Biochemist: The target is a cyclic nucleotide-binding domain-containing protein from the FCB group: MTLQDPEWGNMTLRDNKQENLQDILARLALFDTLTRQELHTIERIVHRRRFVPGEMIPTPRSGLFVVVSGTVHVVQRLSDGEQIILDTLKEGELVGEIVPLDDTQPATSILSAEQSVLVGFFRTDLVDLINTHPRMGFKILYRLAQIMSHRMQHAMTDLRKIRTTLMKMENTSQPPTPEEEVGI

The starting minibinder is: MKEVLEKFLERAKEKGHKELISIAEGLLILPYWLPDSVIKTFLRYSKKWQEENSDDEDAKEILRDAVKEID

Folding the sequences together gives this model.
């Protein structure tokens, strides 16, 4: 075997992007403050999985996932069996973060919309990381907190837009006057 | 731990400290799978980092108060 074969080098250029996982992880906001040595460590900790179109992505309550490639839908099954898409997440976006322990826990599922690759990071992984590599754990948690705060801010902005629209509709949909409904 | 984080957020808001408001809000969204030990370690590291690397007296005060609540 010789490394000087030009055709051998060309064949390696067609290797799957998945062989450069550290480069992919470095582009994700959750890991973008990590050094190359830290990324090498994280690569051994995270759980990478591939999903085909339509496949349900299992989301244990104590884990979160980052979309590395592809697209996923967060869907909710309504009481009549209809599914609605609550969100569409693409490369770099978090999926399956925290599920509240209150009575409003929705029956949500995560479906792969196309061929997708996700990287999972469980609660036990984070606990272990902060105990054994506290600087890395701190960096990751700091970024995660910022990402979650930004997501909350965007959701609040959307809610304000919806409230404004509803208030305008209520003002233009004036309730019937009492003489229209009563006695006449 | 939720009470500690709520006080942390309140104090950050009183000082108008945008970065720590963002961090506290993020931590409050994540409480169900972040064990108390992880949050405590994060707050202690945040306090140490600010004391060693920053002249931000508001951040130092906010984080000292937060760590006092967990010690």
């Amino acid at each position: 075997m010789t490394l000087q074969d030009p055709e051998w080098g060309n064949m390696t250029l067609r290797d799957n992007k998945q062989e450069n996982l550290q480069d992919i992880l470095a582009r994700l906001a959750l890991f973008d403050t990590l050094t190359r040595q830290e990324l090498h460590t994280i690569e051994r900790i995270v759980h990478r999985r591939r999903f085909v179109p339509g496949e349900m992505i299992p989301t244990p309550r104590s884990g979160l996932f980052v979309v590395v490639s592809g697209t996923v839908h967060v869907v909710q099954r309504l009481s009549d069996g209809e599914q609605i898409i609550l969100d569409t997440l693409k490369e770099g976006e978090l999926v399956g973060e925290i599920v509240p322990l209150d009575d409003t826990q929705p029956a949500t599922s995560i479906l792969s919309a196309e061929q997708s690759v996700l990287v999972g990071f469980f609660r036990t992984d984070l606990v272990d990381l902060i105990n054994t590599h506290p600087r890395m754990g701190f960096k990751i948690l700091y970024r995660l907190a910022q990402i979650m705060s930004h997501r909350m801010q965007h959701a609040m902005t959307d809610l304000r837009k919806i409230r404004t629209t509803l208030m305008k509709m209520e003002n233009t949909s004036q309730p019937p006057t009492p003489e229209e409904e009563v006695g006449i | 731990m939720k009470e500690v984080l709520e006080k942390f957020l309140e104090r950050a808001k009183e000082k108008g400290h945008k970065e720590l408001i963002s961090i506290a809000e993020g931590l409050l969204i994540l409480p169900y799978w972040l064990p108390d030990s992880v949050i405590k370690t994060f707050l202690r590291y945040s306090k140490k980092w600010q004391e060693e690397n920053s002249d931000d007296e508001d951040a130092k005060e906010i984080l000292r108060d937060a760590v006092k609540e967990i010690d």

Structural biologist: All structures and binding outcomes here are predictions, with no measurements behind them.

Biochemist: True or false: Y32D+V38A+T41S strengthens binding.

Structural biologist: False; predicted binding is essentially unchanged, so the baseline stays. Binder position 32 leaves the target's V99–L101 loop, while the smaller residues at 38 and 41 lose target V127 and I130, respectively. Those contacts seem dispensable here.

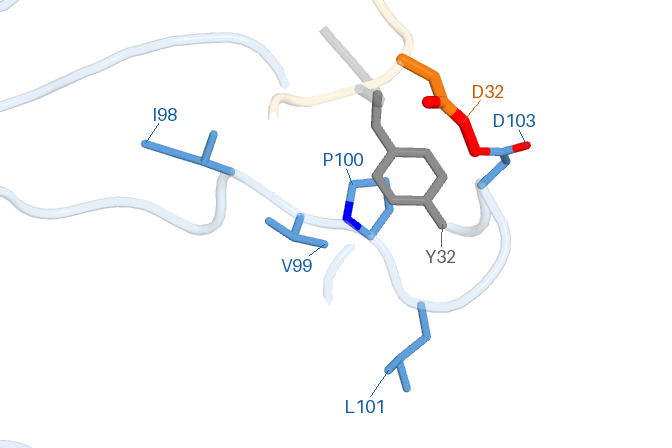
Y32D near target V99, P100 and L101, with the old side chain gray, the new one orange and target residues blue. Throughout, dashed lines are the polar contacts of just the one model drawn; a bond that most other predictions lack is treated as absent in the text.

Biochemist: How does E19Q+I29M+S46E alter recognition?

Structural biologist: Predicted recognition worsens sharply. In the baseline, binder E19 hydrogen-bonds to target Y142, and I29 rests against target M148 and M152. The variant has no reliable pose to explain its decline.

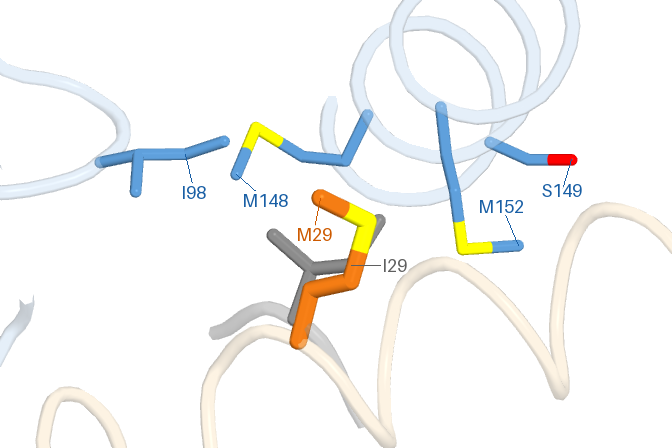
I29M beside target M148 and M152.

Biochemist: Is I23K+L27V+I29M+Y32L a stronger binder?

Structural biologist: No, it's predicted to be far weaker, and its placement is uncertain. Putting a charge where binder I23 meets target Y142, A145 and Q146 may hurt, but four contacting residues change together.

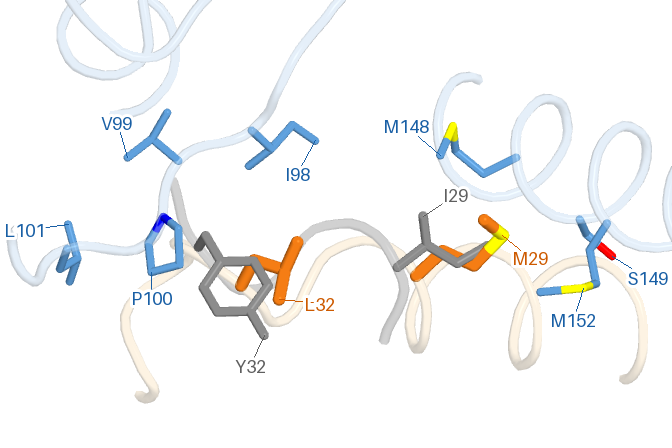
Y32L and I29M near target V99, P100, M148 and M152.

Biochemist: With E19M, would the binder hold on more firmly?

Structural biologist: No, less firmly, by prediction. Methionine still touches target Y142 but loses glutamate's hydrogen bond, suggesting that a polar partner suits this tyrosine. Other contacts shift too, including a lost hydrogen bond from binder S22 to target S149.

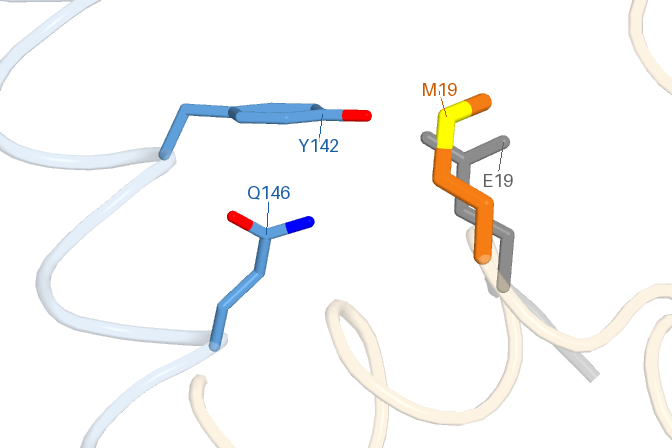
E19M beside target Y142 and Q146.

Biochemist: True or false: E25Q+Y32W+F42M+S46R strengthens binding.

Structural biologist: False; computed binding gets weaker. Binder W32 meets target E97 instead of V99–L101. Binder M42 keeps target F138, L141 and Y142 as neighbours, though it may fit them less well than an aromatic ring. No mutation can be blamed alone.

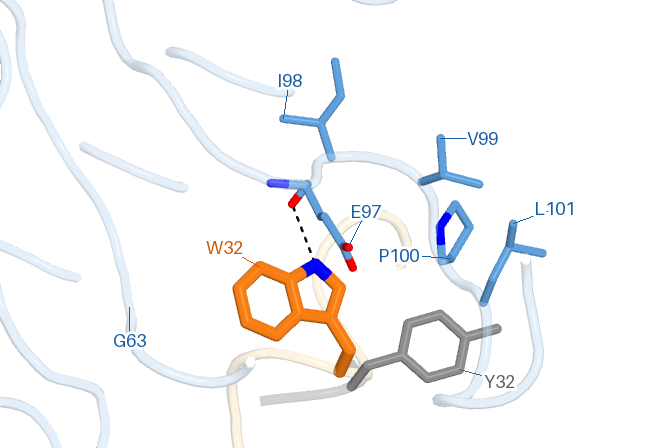
Y32W near target E97, V99, P100 and L101.

Biochemist: What does S22P do to recognition?

Structural biologist: Modelled recognition improves, making this the new baseline. Proline gives up serine's hydrogen bonds to target S149 and only grazes the surface, while binder W33 gains contact with target L126. Proline's rigid backbone might help position the binder's second helix.

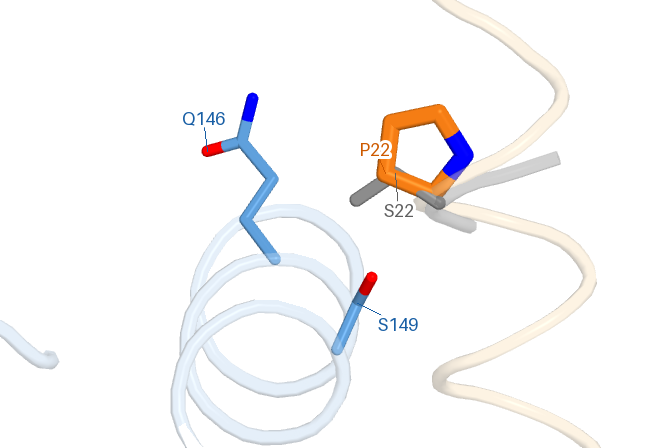
S22P beside target Q146 and S149.

Biochemist: Does adding Y32D+K47R+W49D+A66T make a stronger binder?

Structural biologist: Yes, stronger in the prediction, and all four join the baseline. Binder position 32 loses target L101, position 49 brushes target F138 instead of R135, and 47 and 66 make no lasting contact. The contacts don't explain the gain.

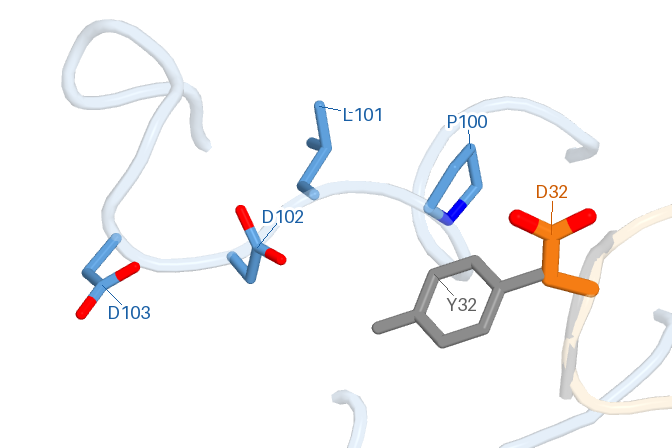
Y32D near target P100, L101, D102 and D103.

Biochemist: Would E19D+E25D+G26L give a firmer hold?

Structural biologist: No, a much looser one is expected, with no dependable pose. Binder G26 lies close to target A145, M148 and S149, so leucine may not fit. Shortening binder E25 could also cost its hydrogen bond to target S149.

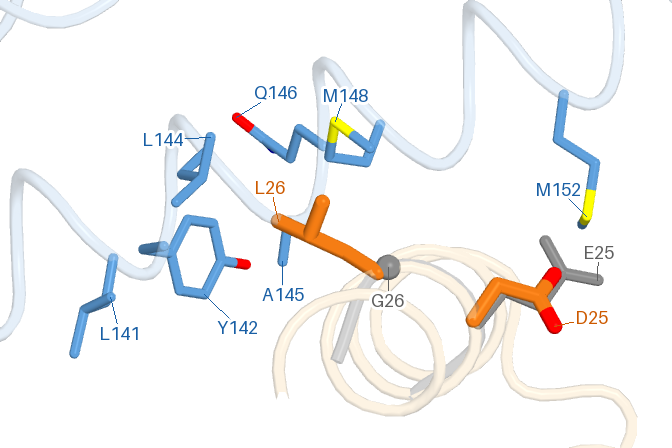
G26L and E25D laid onto the earlier design's pose, near target A145, M148 and M152.

Biochemist: True or false: K13R+P31K+S46A strengthens binding.

Structural biologist: True, predicted binding improves, and the baseline takes all three. Binder A46 settles against target F138, which serine only skims, plausibly because a methyl group suits the nonpolar ring. Binder E25 gains a hydrogen bond to target Q153, and W33 reaches target I98, though a few other contacts go. Binder positions 13 and 31 have no steady partners but could contribute indirectly.

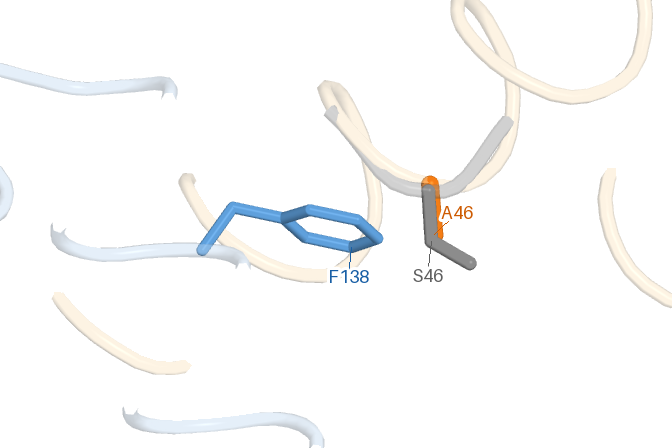
S46A beside target F138.

Biochemist: How does G26I+I29H+W33M+Y45W affect recognition?

Structural biologist: Computed recognition is much worse, and the pose changes. Binder I26 presses against target L141, L144, A145 and M148, perhaps displacing the helix. Binder position 29 loses target M148 and M152, 33 keeps only target R123, and 45 only target F138.

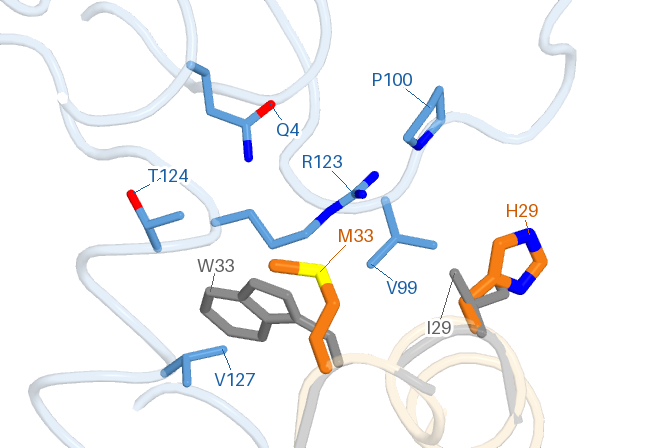
W33M and I29H near target V99 and R123, with the old binder laid onto the new pose.

Biochemist: Is the E25D+G26L+L30F+F42W variant stronger?

Structural biologist: No, it's predicted to bind far more weakly and cannot be placed confidently. Binder L30 already fits against target L144, A145 and M148, and F42 against target F138, L141 and Y142. Enlarging both, along with G26, probably overcrowds the interface.

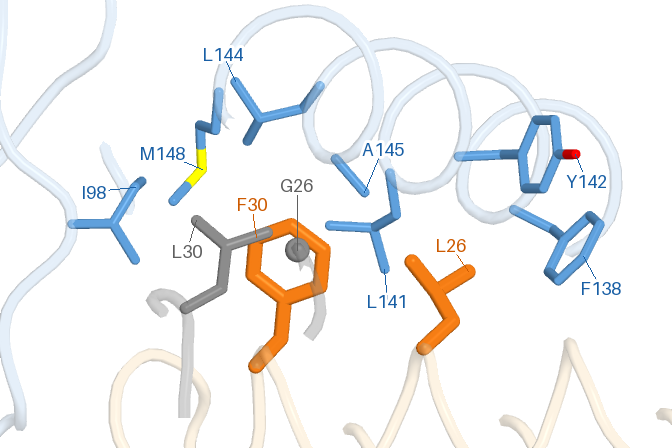
L30F and G26L near target L144, A145 and M148.

Biochemist: Would the reversal D32Y tighten the grip?

Structural biologist: No, the modelled grip is about as firm, so the baseline keeps D32. Either side chain only brushes target P100. This suggests that the earlier gain involving Y32D owes more to its companion mutations.

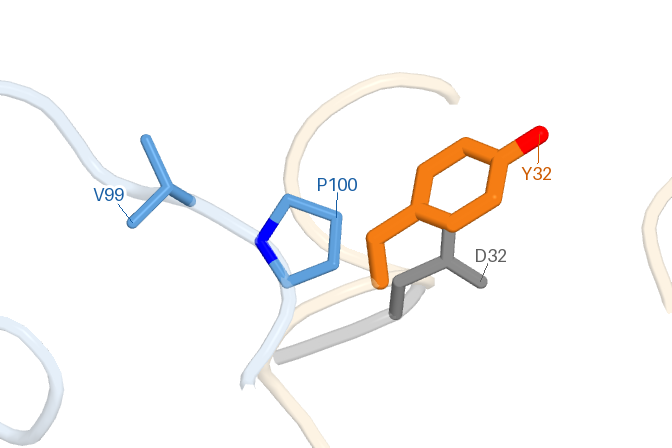
D32Y beside target V99 and P100.

Biochemist: True or false: L27I+W33L+V38G+A46Y improves binding.

Structural biologist: False; predicted binding weakens. Binder L33 makes a backbone hydrogen bond with target R123 but lacks tryptophan's packing against target L64 and I98. Binder G38 loses target V127. Added contacts at binder 27 and 46 apparently don't compensate.

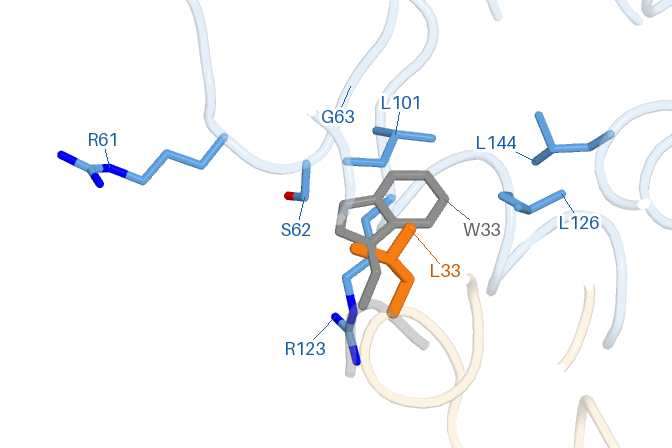
W33L near target S62, R123 and L126.

Biochemist: How does recognition change with E19R+I23Y+L34I+A46L?

Structural biologist: It deteriorates greatly in this round's prediction. Binder R19 loses the hydrogen bond to target Y142, Y23 misses target Q146, and L46 leaves target F138, while I34 retains target L141. Charge reversal and extra bulk may both contribute.

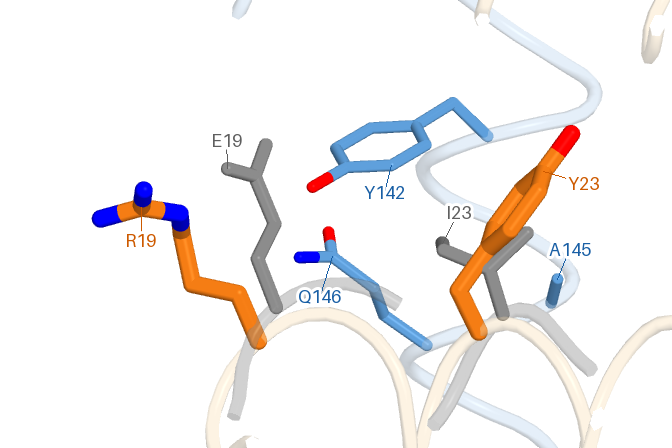
I23Y and E19R near target Y142, A145 and Q146.

Biochemist: Would P22I+I23L+L30A+A46L hold the target more firmly?

Structural biologist: No, the expected hold is weaker. Binder A30 loses target L144, A145 and M148, probably leaving a hydrophobic gap, and L46 meets target Y142 instead of F138. The round doesn't separate these effects.

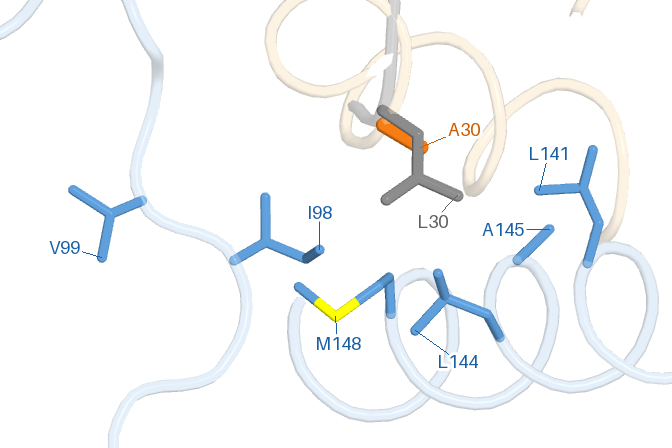
L30A near target L144, A145 and M148.

Biochemist: Which design comes out best overall?

Structural biologist: The one carrying K13R+S22P+P31K+Y32D+S46A+K47R+W49D+A66T. It has a confidently modelled interface and is predicted to bind far better than the start: MKEVLEKFLERAREKGHKELIPIAEGLLILKDWLPDSVIKTFLRYARKDQEENSDDEDAKEILRDTVKEID

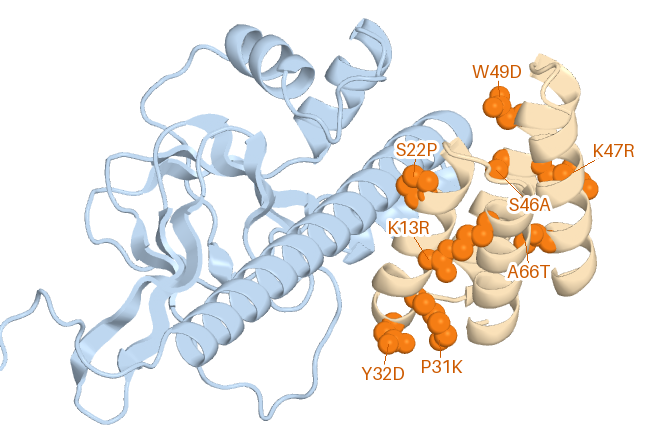
The final complex, with the target pale blue, the binder pale orange and side chains that differ from the start as orange spheres.

Biochemist: What does this target want from a binder?

Structural biologist: The predictions favor a closely fitted hydrophobic face. Aliphatic I29 and L30 on the binder cover the target helix around M148, while the large W33 ring spans target L64, I98 and R123. Binder aromatics F42 and Y45, with the small A46, surround target F138. Binder glutamates E19 and E25 supply hydrogen bonds, the first to target Y142 and the second to target S149 and Q153.

Single mutations in the binder favor proline over serine at 22 and glutamate over methionine at 19, while 32 accepts aspartate or tyrosine. Less certainly, the combined mutations argue against bulk at 26, large residues at 46, and shrinking L30 or W33.